# Editing a nanobody against ribosomal protein uS8

The target is the bacterial small ribosomal subunit protein uS8.

Target sequence: MTDPIADFLTRIRNATTAQHRWVEIPASKLKARIALILKTKGYIKDFILVEDGKQGMLRLYLKYLSDGRLEFSQPHRGY

Starting nanobody, numbered sequentially along the chain: DVQLVESGGGLVQPGGSLRLSCAASGDTSRIWSSGWYRQAPGKQRELVATIVIGDVKEYADSVKGRFTISRDNAKNTVYLQMNSLRPEDTAVYYCNARATISYYDQEEYWGQGTLVTVSS

Here is the predicted structure of the unmutated complex.
Amino acid sequence: MTDPIADFLTRIRNATTAQHRWVEIPASKLKARIALILKTKGYIKDFILVEDGKQGMLRLYLKYLSDGRLEFSQPHRGY
Amino acid sequence: DVQLVESGGGLVQPGGSLRLSCAASGDTSRIWSSGWYRQAPGKQRELVATIVIGDVKEYADSVKGRFTISRDNAKNTVYLQMNSLRPEDTAVYYCNARATISYYDQEEYWGQGTLVTVSS
């Protein structure tokens, strides 16, 4: 059983371990909802839709603390 | 190029309702995000509601449950239904749209604003 939310969050976590400035994932309504929530709650800087001639890619710009630690890596109850 | 025109603002008593409209013209086919922002005198512009990729919607905490964003694709128009209005909702409301121009290039468009005044 694959949980697409868990997979999405894992991709973000792996990108933050590598200290990437952004992560790209194939666009979908579910992933756009997650990205919008993350932006609204302040866990990412922004996201955009990148045209690739198909369904598009969501590029999420990651947010780090001043010491280089990822804001998103802080523990939260629930997700 | 995209042009946005807001309408529907006005004076309303507390507890009342207004519906704002944002009509888009020009090359609207690449718009992927639309939203409403507001700016009260002396304050910074703040996000009110966003609609992206069809029906994916999110709201500022201060308006959740009272405001609803929606889209009519046939008319290229985005609406903001504002219910249970309060004096603190008084502001100029701006429509916003974001479009993908090319692979990584984005354009952001703003309307000129429509005034909403909530007062007795």

All structures and outcomes here are computed predictions, and none has been tested by experiment.

## Round 1: Y104K

The starting binder has no reliable pose, so its CDR3 residue Tyr104 has no assignable partners. Does Y104K improve or worsen binding?

Neither; the prediction looks neutral. Trading an aromatic ring for a flexible, positive side chain leaves the pose unsettled, and we keep the starting design.

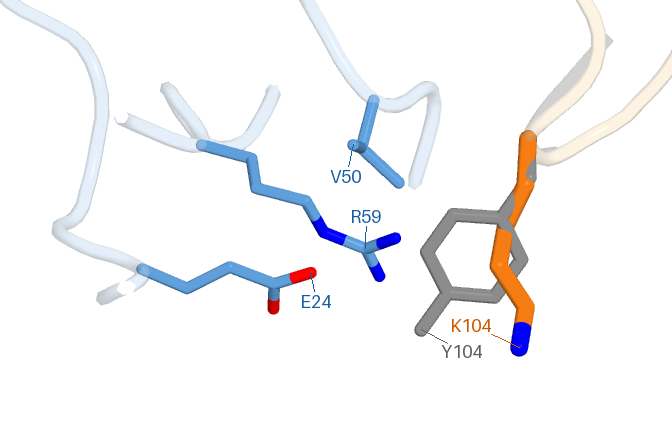
Y104K, with the old side chain gray, the new one orange, and target Glu24, Val50 and Arg59 blue. Dashes in these pictures mark polar contacts in a single prediction; the text goes by what most predictions agree on, which may be fewer bonds.

## Round 2: R98E

Binder Arg98, also in CDR3, likewise has no dependable contacts. Does reversing its charge with R98E help or harm?

It harms predicted binding. The pose stays uncertain, so contacts cannot tell us why.

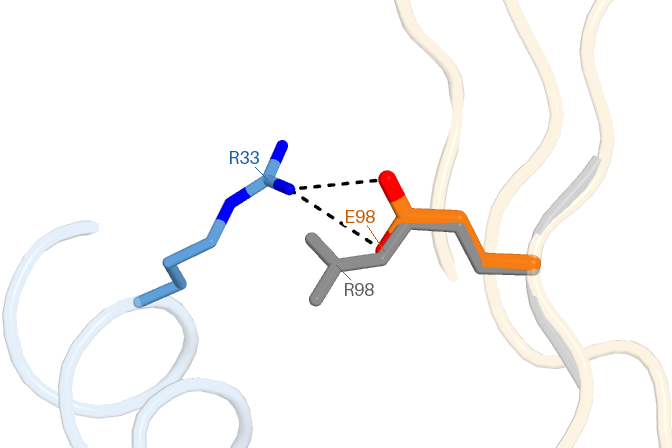
R98E near target Arg33, with the old binder laid onto the new pose.

## Round 3: R30E, V52W and Q106M

These edits reverse the charge of binder Arg30 in CDR1, enlarge Val52 in CDR2 and make Gln106 in CDR3 nonpolar, all without known partners. Is this variant a stronger binder?

No, it is predicted to be weaker. No trustworthy pose emerges, and we cannot single out an edit to blame.

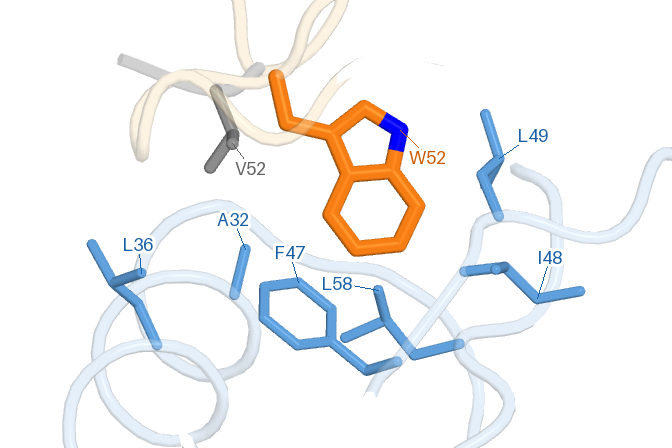
V52W among target Ala32, Leu36, Phe47 and Leu49.

## Round 4: Y103W

Binder Tyr103 is another CDR3 residue we cannot place against the target. Can you tell whether the larger ring of Y103W improves or worsens binding?

It worsens it, in the prediction. The placement remains too doubtful to offer a reason, and the starting design stands.

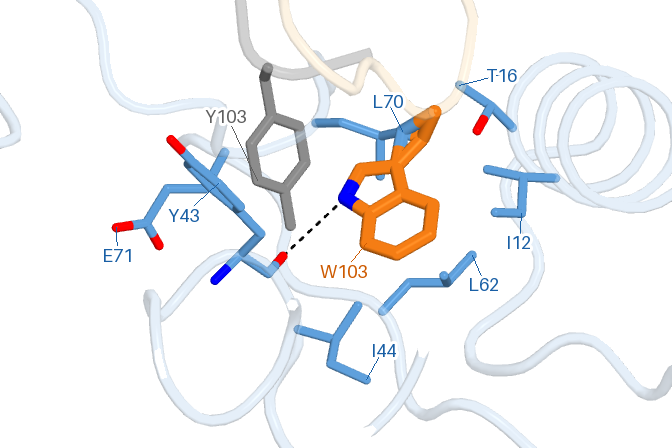
Y103W with target Ile12, Tyr43, Ile44 and Leu62, the old binder laid onto the new pose.

## Round 5: Y103R

The same unplaced Tyr103 now becomes a long, positive arginine. Does Y103R help or harm?

It helps predicted binding, and a credible pose appears. Binder Arg103 forms a hydrogen bond with target Glu51, backbone to backbone. That bond uses neither side chain, so it does not explain the preference for arginine, though attraction to nearby acidic residues may contribute. We carry Y103R forward.

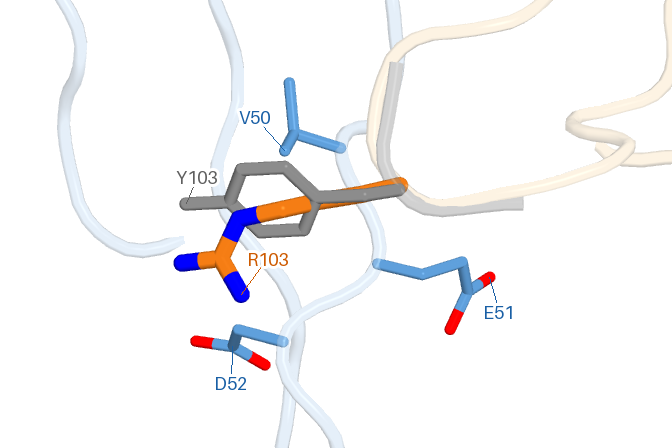
Y103R beside target Val50, Glu51 and Asp52.

## Round 6: V56L, R103L and Q106L

In the best design so far, CDR2's Val56 rests against target Lys29, Ala32 and Arg33. Binder Arg103 bonds to target Glu51, while binder Gln106 touches target Ile48 and hydrogen-bonds to the Leu49 backbone. Does leucine at all three positions make a stronger binder?

No, a far weaker one is predicted, and the pose becomes unreliable. Losing Arg103 or the glutamine's hydrogen bond could matter, but the effects are inseparable here.

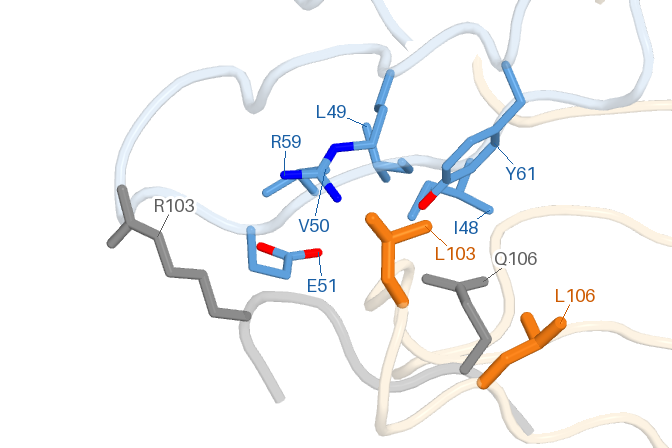
R103L and Q106L laid onto the earlier pose, near target Ile48, Leu49, Val50 and Glu51.

## Round 7: R98Y

Binder Arg98 forms a salt bridge with target Asp46 and a hydrogen bond to the Phe47 backbone, but lies near the target's positive Lys39. Does R98Y improve or worsen binding?

It greatly worsens modelled binding, leaving no dependable pose. Tyrosine removes the repulsion but cannot form the salt bridge. Since glutamate also fares worse here, arginine's pairing with the target probably outweighs its awkward neighbour.

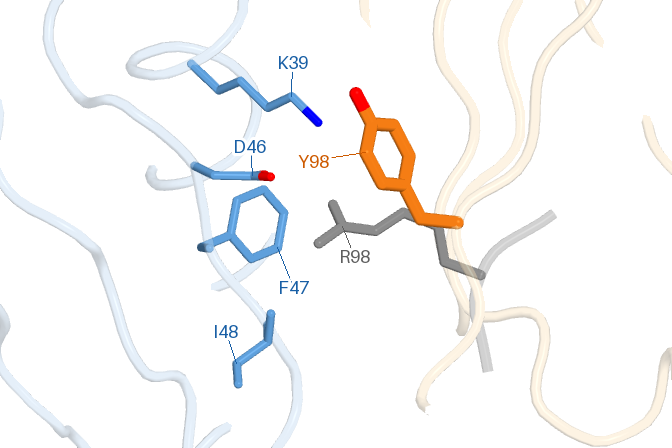
R98Y with target Lys39, Asp46, Phe47 and Ile48.

## Round 8: G54F

Binder Gly54, in CDR2, only grazes target Lys29. Does putting a ring on this flexible position with G54F help or harm?

It helps, by prediction. Phe54 lies against target Ala27, Ser28 and Lys29, and neighbouring binder Ile53 gains contact with target Ala32. The ring probably covers surface that glycine leaves bare, where a target loop meets a helix. G54F joins Y103R in the best design so far.

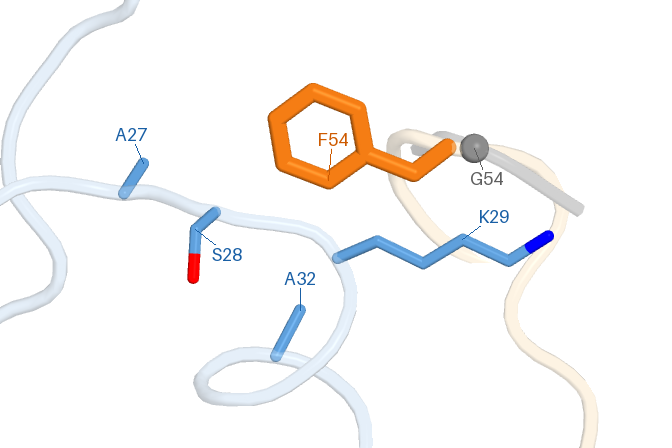
G54F with target Ala27, Ser28, Lys29 and Ala32.

## Round 9: F54N, E58Q and Q106T

Binder Phe54 covers target Ala27 through Lys29, CDR2's Glu58 meets target Leu36 and Thr40, and binder Gln106 engages target Ile48 and Leu49. Is the variant with F54N, E58Q and Q106T a stronger binder?

No, it is expected to be much weaker, and it has no settled placement. Removing the ring is a plausible cause, though neutralizing position 58 or shortening position 106 may also cost something.

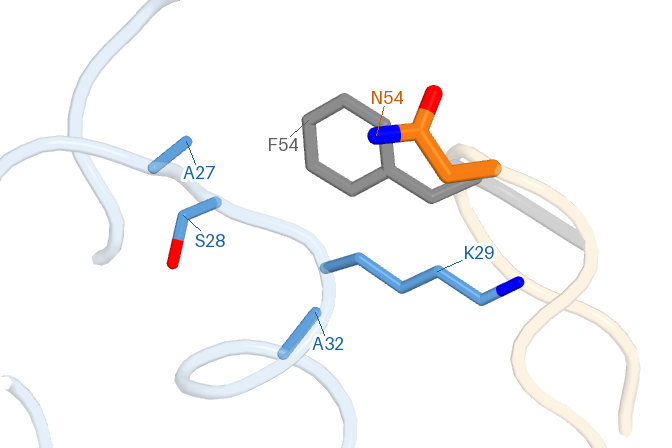
F54N laid onto the earlier pose, beside target Ala27, Ser28, Lys29 and Ala32.

## Round 10: W32Q, F54W and Y104I

CDR1's Trp32 lies on the target strand at Phe47, Ile48 and Leu49. Binder Phe54 covers its usual patch, and binder Tyr104 meets target Val50 and Arg59. Do W32Q, F54W and Y104I improve or worsen binding?

They worsen it sharply in the prediction. Gln32 gains a hydrogen bond to the target's Leu49 backbone but loses Phe47. Trp54 keeps the patch and adds target Ala32, while Ile104 merely brushes target Trp22, Arg59 and Tyr61. Binder Asp61 loses its salt bridge to target Lys41, and binder Arg98 its backbone hydrogen bond. Lost aromatic packing at 32 and 104 may be responsible, but no edit is isolated.

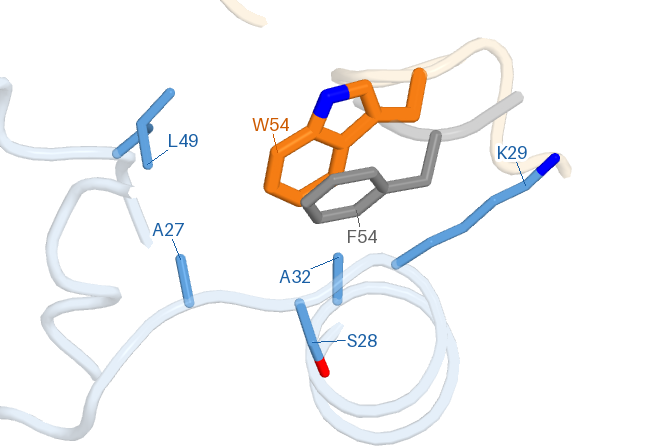
F54W with target Ala27, Ser28, Lys29, Ala32 and Leu49.

## Round 11: I53S

CDR2's Ile53 nestles against target Ala32 and Leu49. Does I53S help or harm?

It harms computed binding. Serine hardly reaches either partner, which suggests that this nonpolar spot needs a larger, hydrophobic side chain.

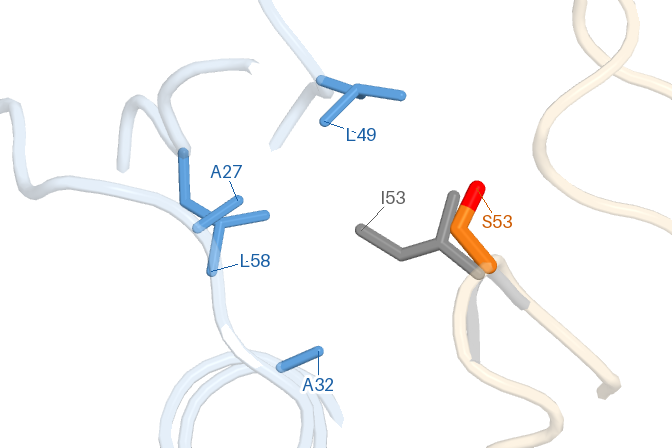
I53S among target Ala27, Ala32, Leu49 and Leu58.

## Round 12: V52I

Binder Val52 leans on target Leu36. Is the V52I variant, one carbon larger, a stronger binder?

No, it is predicted to bind about as well. Ile52 adds target Ala32 and Phe47 to its contacts. Meanwhile, target Lys41 loses both its salt bridge with binder Asp61 and its unfavorable closeness to binder Lys64. These changes may cancel, and we keep valine.

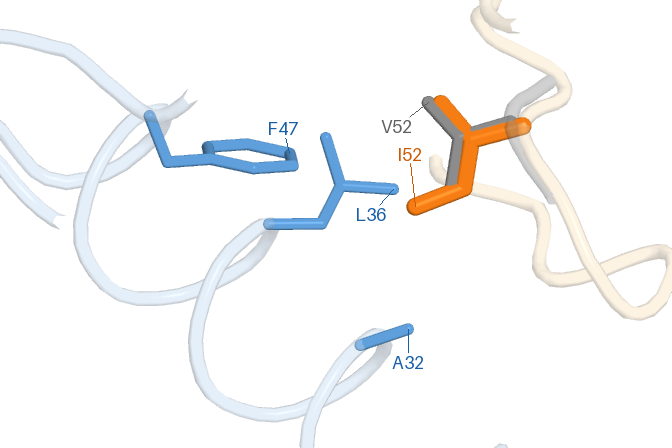
V52I with target Ala32, Leu36 and Phe47.

## Round 13: F54I

Binder Phe54 spreads over target Ala27, Ser28 and Lys29. Does F54I, hydrophobic but branched, improve or worsen binding?

It worsens predicted binding by a wide margin. Ile54 makes no lasting contact, and binder Ile53 loses target Ala32 and Leu49. A new salt bridge from binder Asp55 to target Lys29 does not compensate. Hydrophobicity alone seems insufficient; the ring's reach and flat shape probably matter.

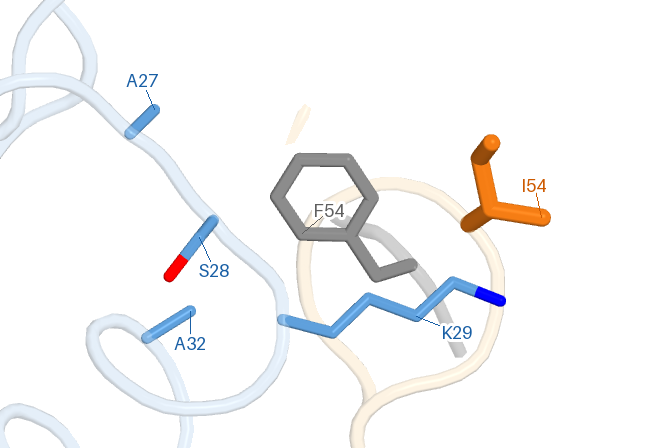
F54I with target Ala27, Ser28, Lys29 and Ala32.

## Round 14: F54Y, K57T and T100R

Binder Phe54 holds that same patch, while CDR2's Lys57 skims target Arg33 and Leu36. CDR3's Thr100 hydrogen-bonds to the target's Leu49 backbone and touches Glu51. Do F54Y, K57T and T100R help or harm?

Neither, really, as modelled. Tyr54 preserves the ring's contacts, and the Thr57 backbone hydrogen-bonds to target Arg33. Arg100 trades its hydrogen bond for packing against target Leu49 and a salt bridge with Glu51. This looks like an even exchange, although opposing effects could be hidden. None is kept.

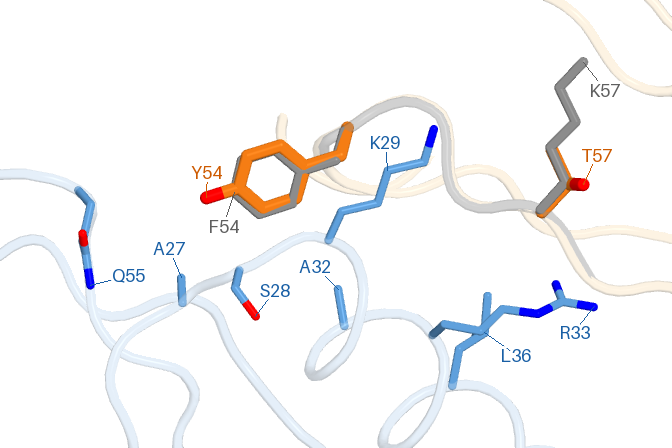
F54Y and K57T with target Ala27, Ser28, Lys29, Arg33 and Leu36.

## Round 15: V56W, K57M and R98Y

Binder Val56 sits on the target helix at Lys29, Ala32 and Arg33, and binder Lys57 just reaches that helix. Binder Arg98 pairs with target Asp46. Do V56W, K57M and R98Y give a stronger binder?

No, the prediction is far weaker, with no credible pose. R98Y alone causes a similar collapse in round 7, so it may suffice here, and we learn little about the other edits.

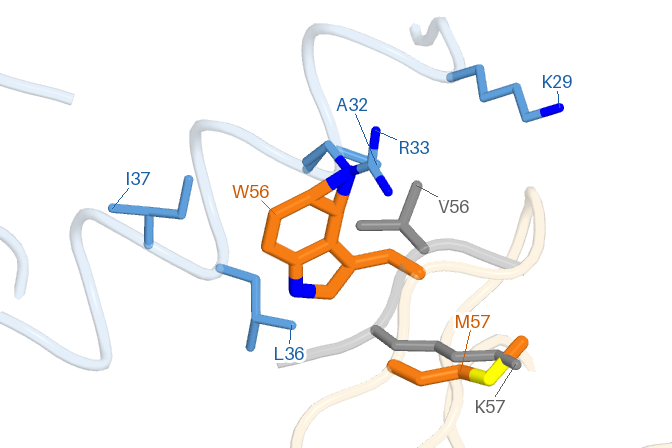
V56W and K57M with target Lys29, Ala32, Arg33, Leu36 and Ile37.

## Round 16: D105R

CDR3's Asp105 has no consistent target partner. Does D105R improve or worsen binding?

Neither; the computed effect looks neutral. Arg105 also finds no partner, which may be why either charge is tolerated. Binder Asp61 loses target Lys41, binder Arg98 its hydrogen bond to target Phe47, and binder Tyr104 its contact with target Val50, all without evident cost. We keep aspartate.

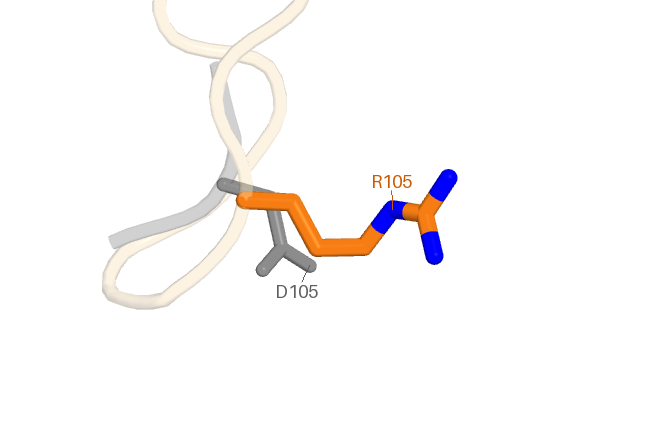
D105R, with no target residue close enough to be drawn.

## Round 17: V52I, E58G and S102K

Binder Val52 touches target Leu36, binder Glu58 meets target Leu36 and Thr40, and CDR3's Ser102 has no regular partner. Do V52I, E58G and S102K help or harm?

They help predicted binding, and all are kept. Ile52 reaches target Ala32, Leu36 and Phe47, Gly58 only grazes Leu36, and Lys102 brushes target Glu51. Binder Asp61 loses its salt bridge. Because V52I alone is neutral, the gain probably needs at least one of the other edits. A lysine near a glutamate could be favorable, but such light contact does not settle the matter.

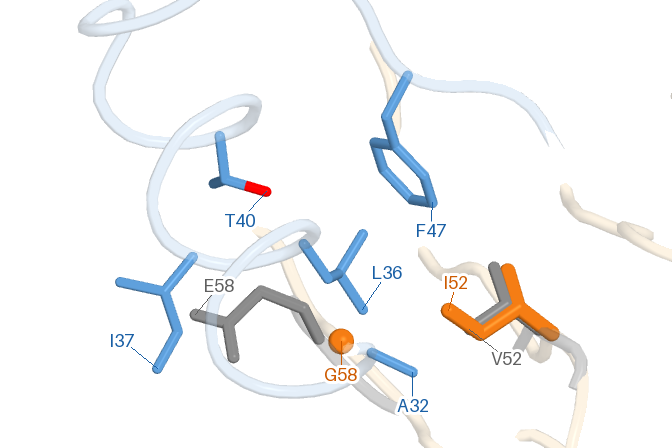
V52I and E58G with target Ala32, Leu36, Thr40 and Phe47.

## What does this target want from a binder?

The best design overall carries V52I, G54F, E58G, S102K and Y103R. It is predicted to bind far better than the start, with moderate confidence in the modelled interface.

Final sequence: DVQLVESGGGLVQPGGSLRLSCAASGDTSRIWSSGWYRQAPGKQRELVATIIIFDVKGYADSVKGRFTISRDNAKNTVYLQMNSLRPEDTAVYYCNARATIKRYDQEEYWGQGTLVTVSS

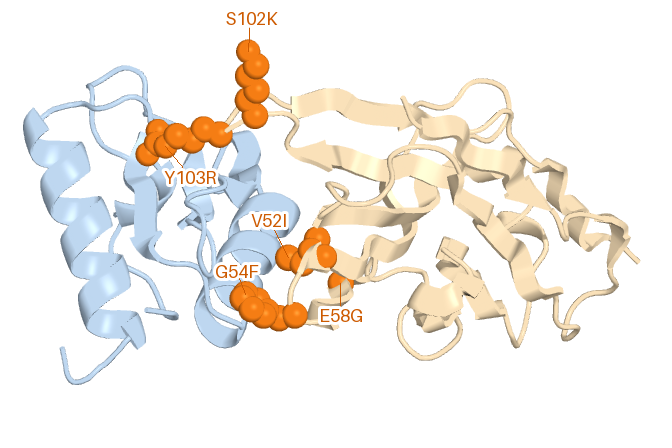
The final complex, with the target pale blue, the binder pale orange and side chains that differ from the start as orange spheres.

The predictions favor a hydrophobic CDR2 face against the target's helix and adjoining strand. Binder Thr50, Ile52, Ile53 and Val56 together cover target Ala32, Arg33, Leu36, Phe47 and Leu49. At binder position 54 they favor phenylalanine over target Ala27, Ser28 and Lys29. Tyrosine seems tolerated there, though it is tried only alongside other edits.

Along the target strand, they favor aromatic packing combined with polar pairing. Binder Trp32 covers target Phe47 through Leu49, binder Gln106 meets target Ile48, and binder Tyr104 meets target Val50 and Arg59. Binder Arg98 supplies the salt bridge to target Asp46, while binder Thr100 and Arg103 hydrogen-bond to the target backbone at Leu49 and Glu51. At 103, arginine is preferred to tyrosine or tryptophan.

The predictions argue against putting glutamate or tyrosine at binder position 98, shrinking Ile53 to serine, or exchanging the ring at 54 for isoleucine. Removing the rings at 32 and 104 also looks risky, on less direct evidence. The charge at binder position 105 and the salt bridge from binder Asp61 appear to matter little.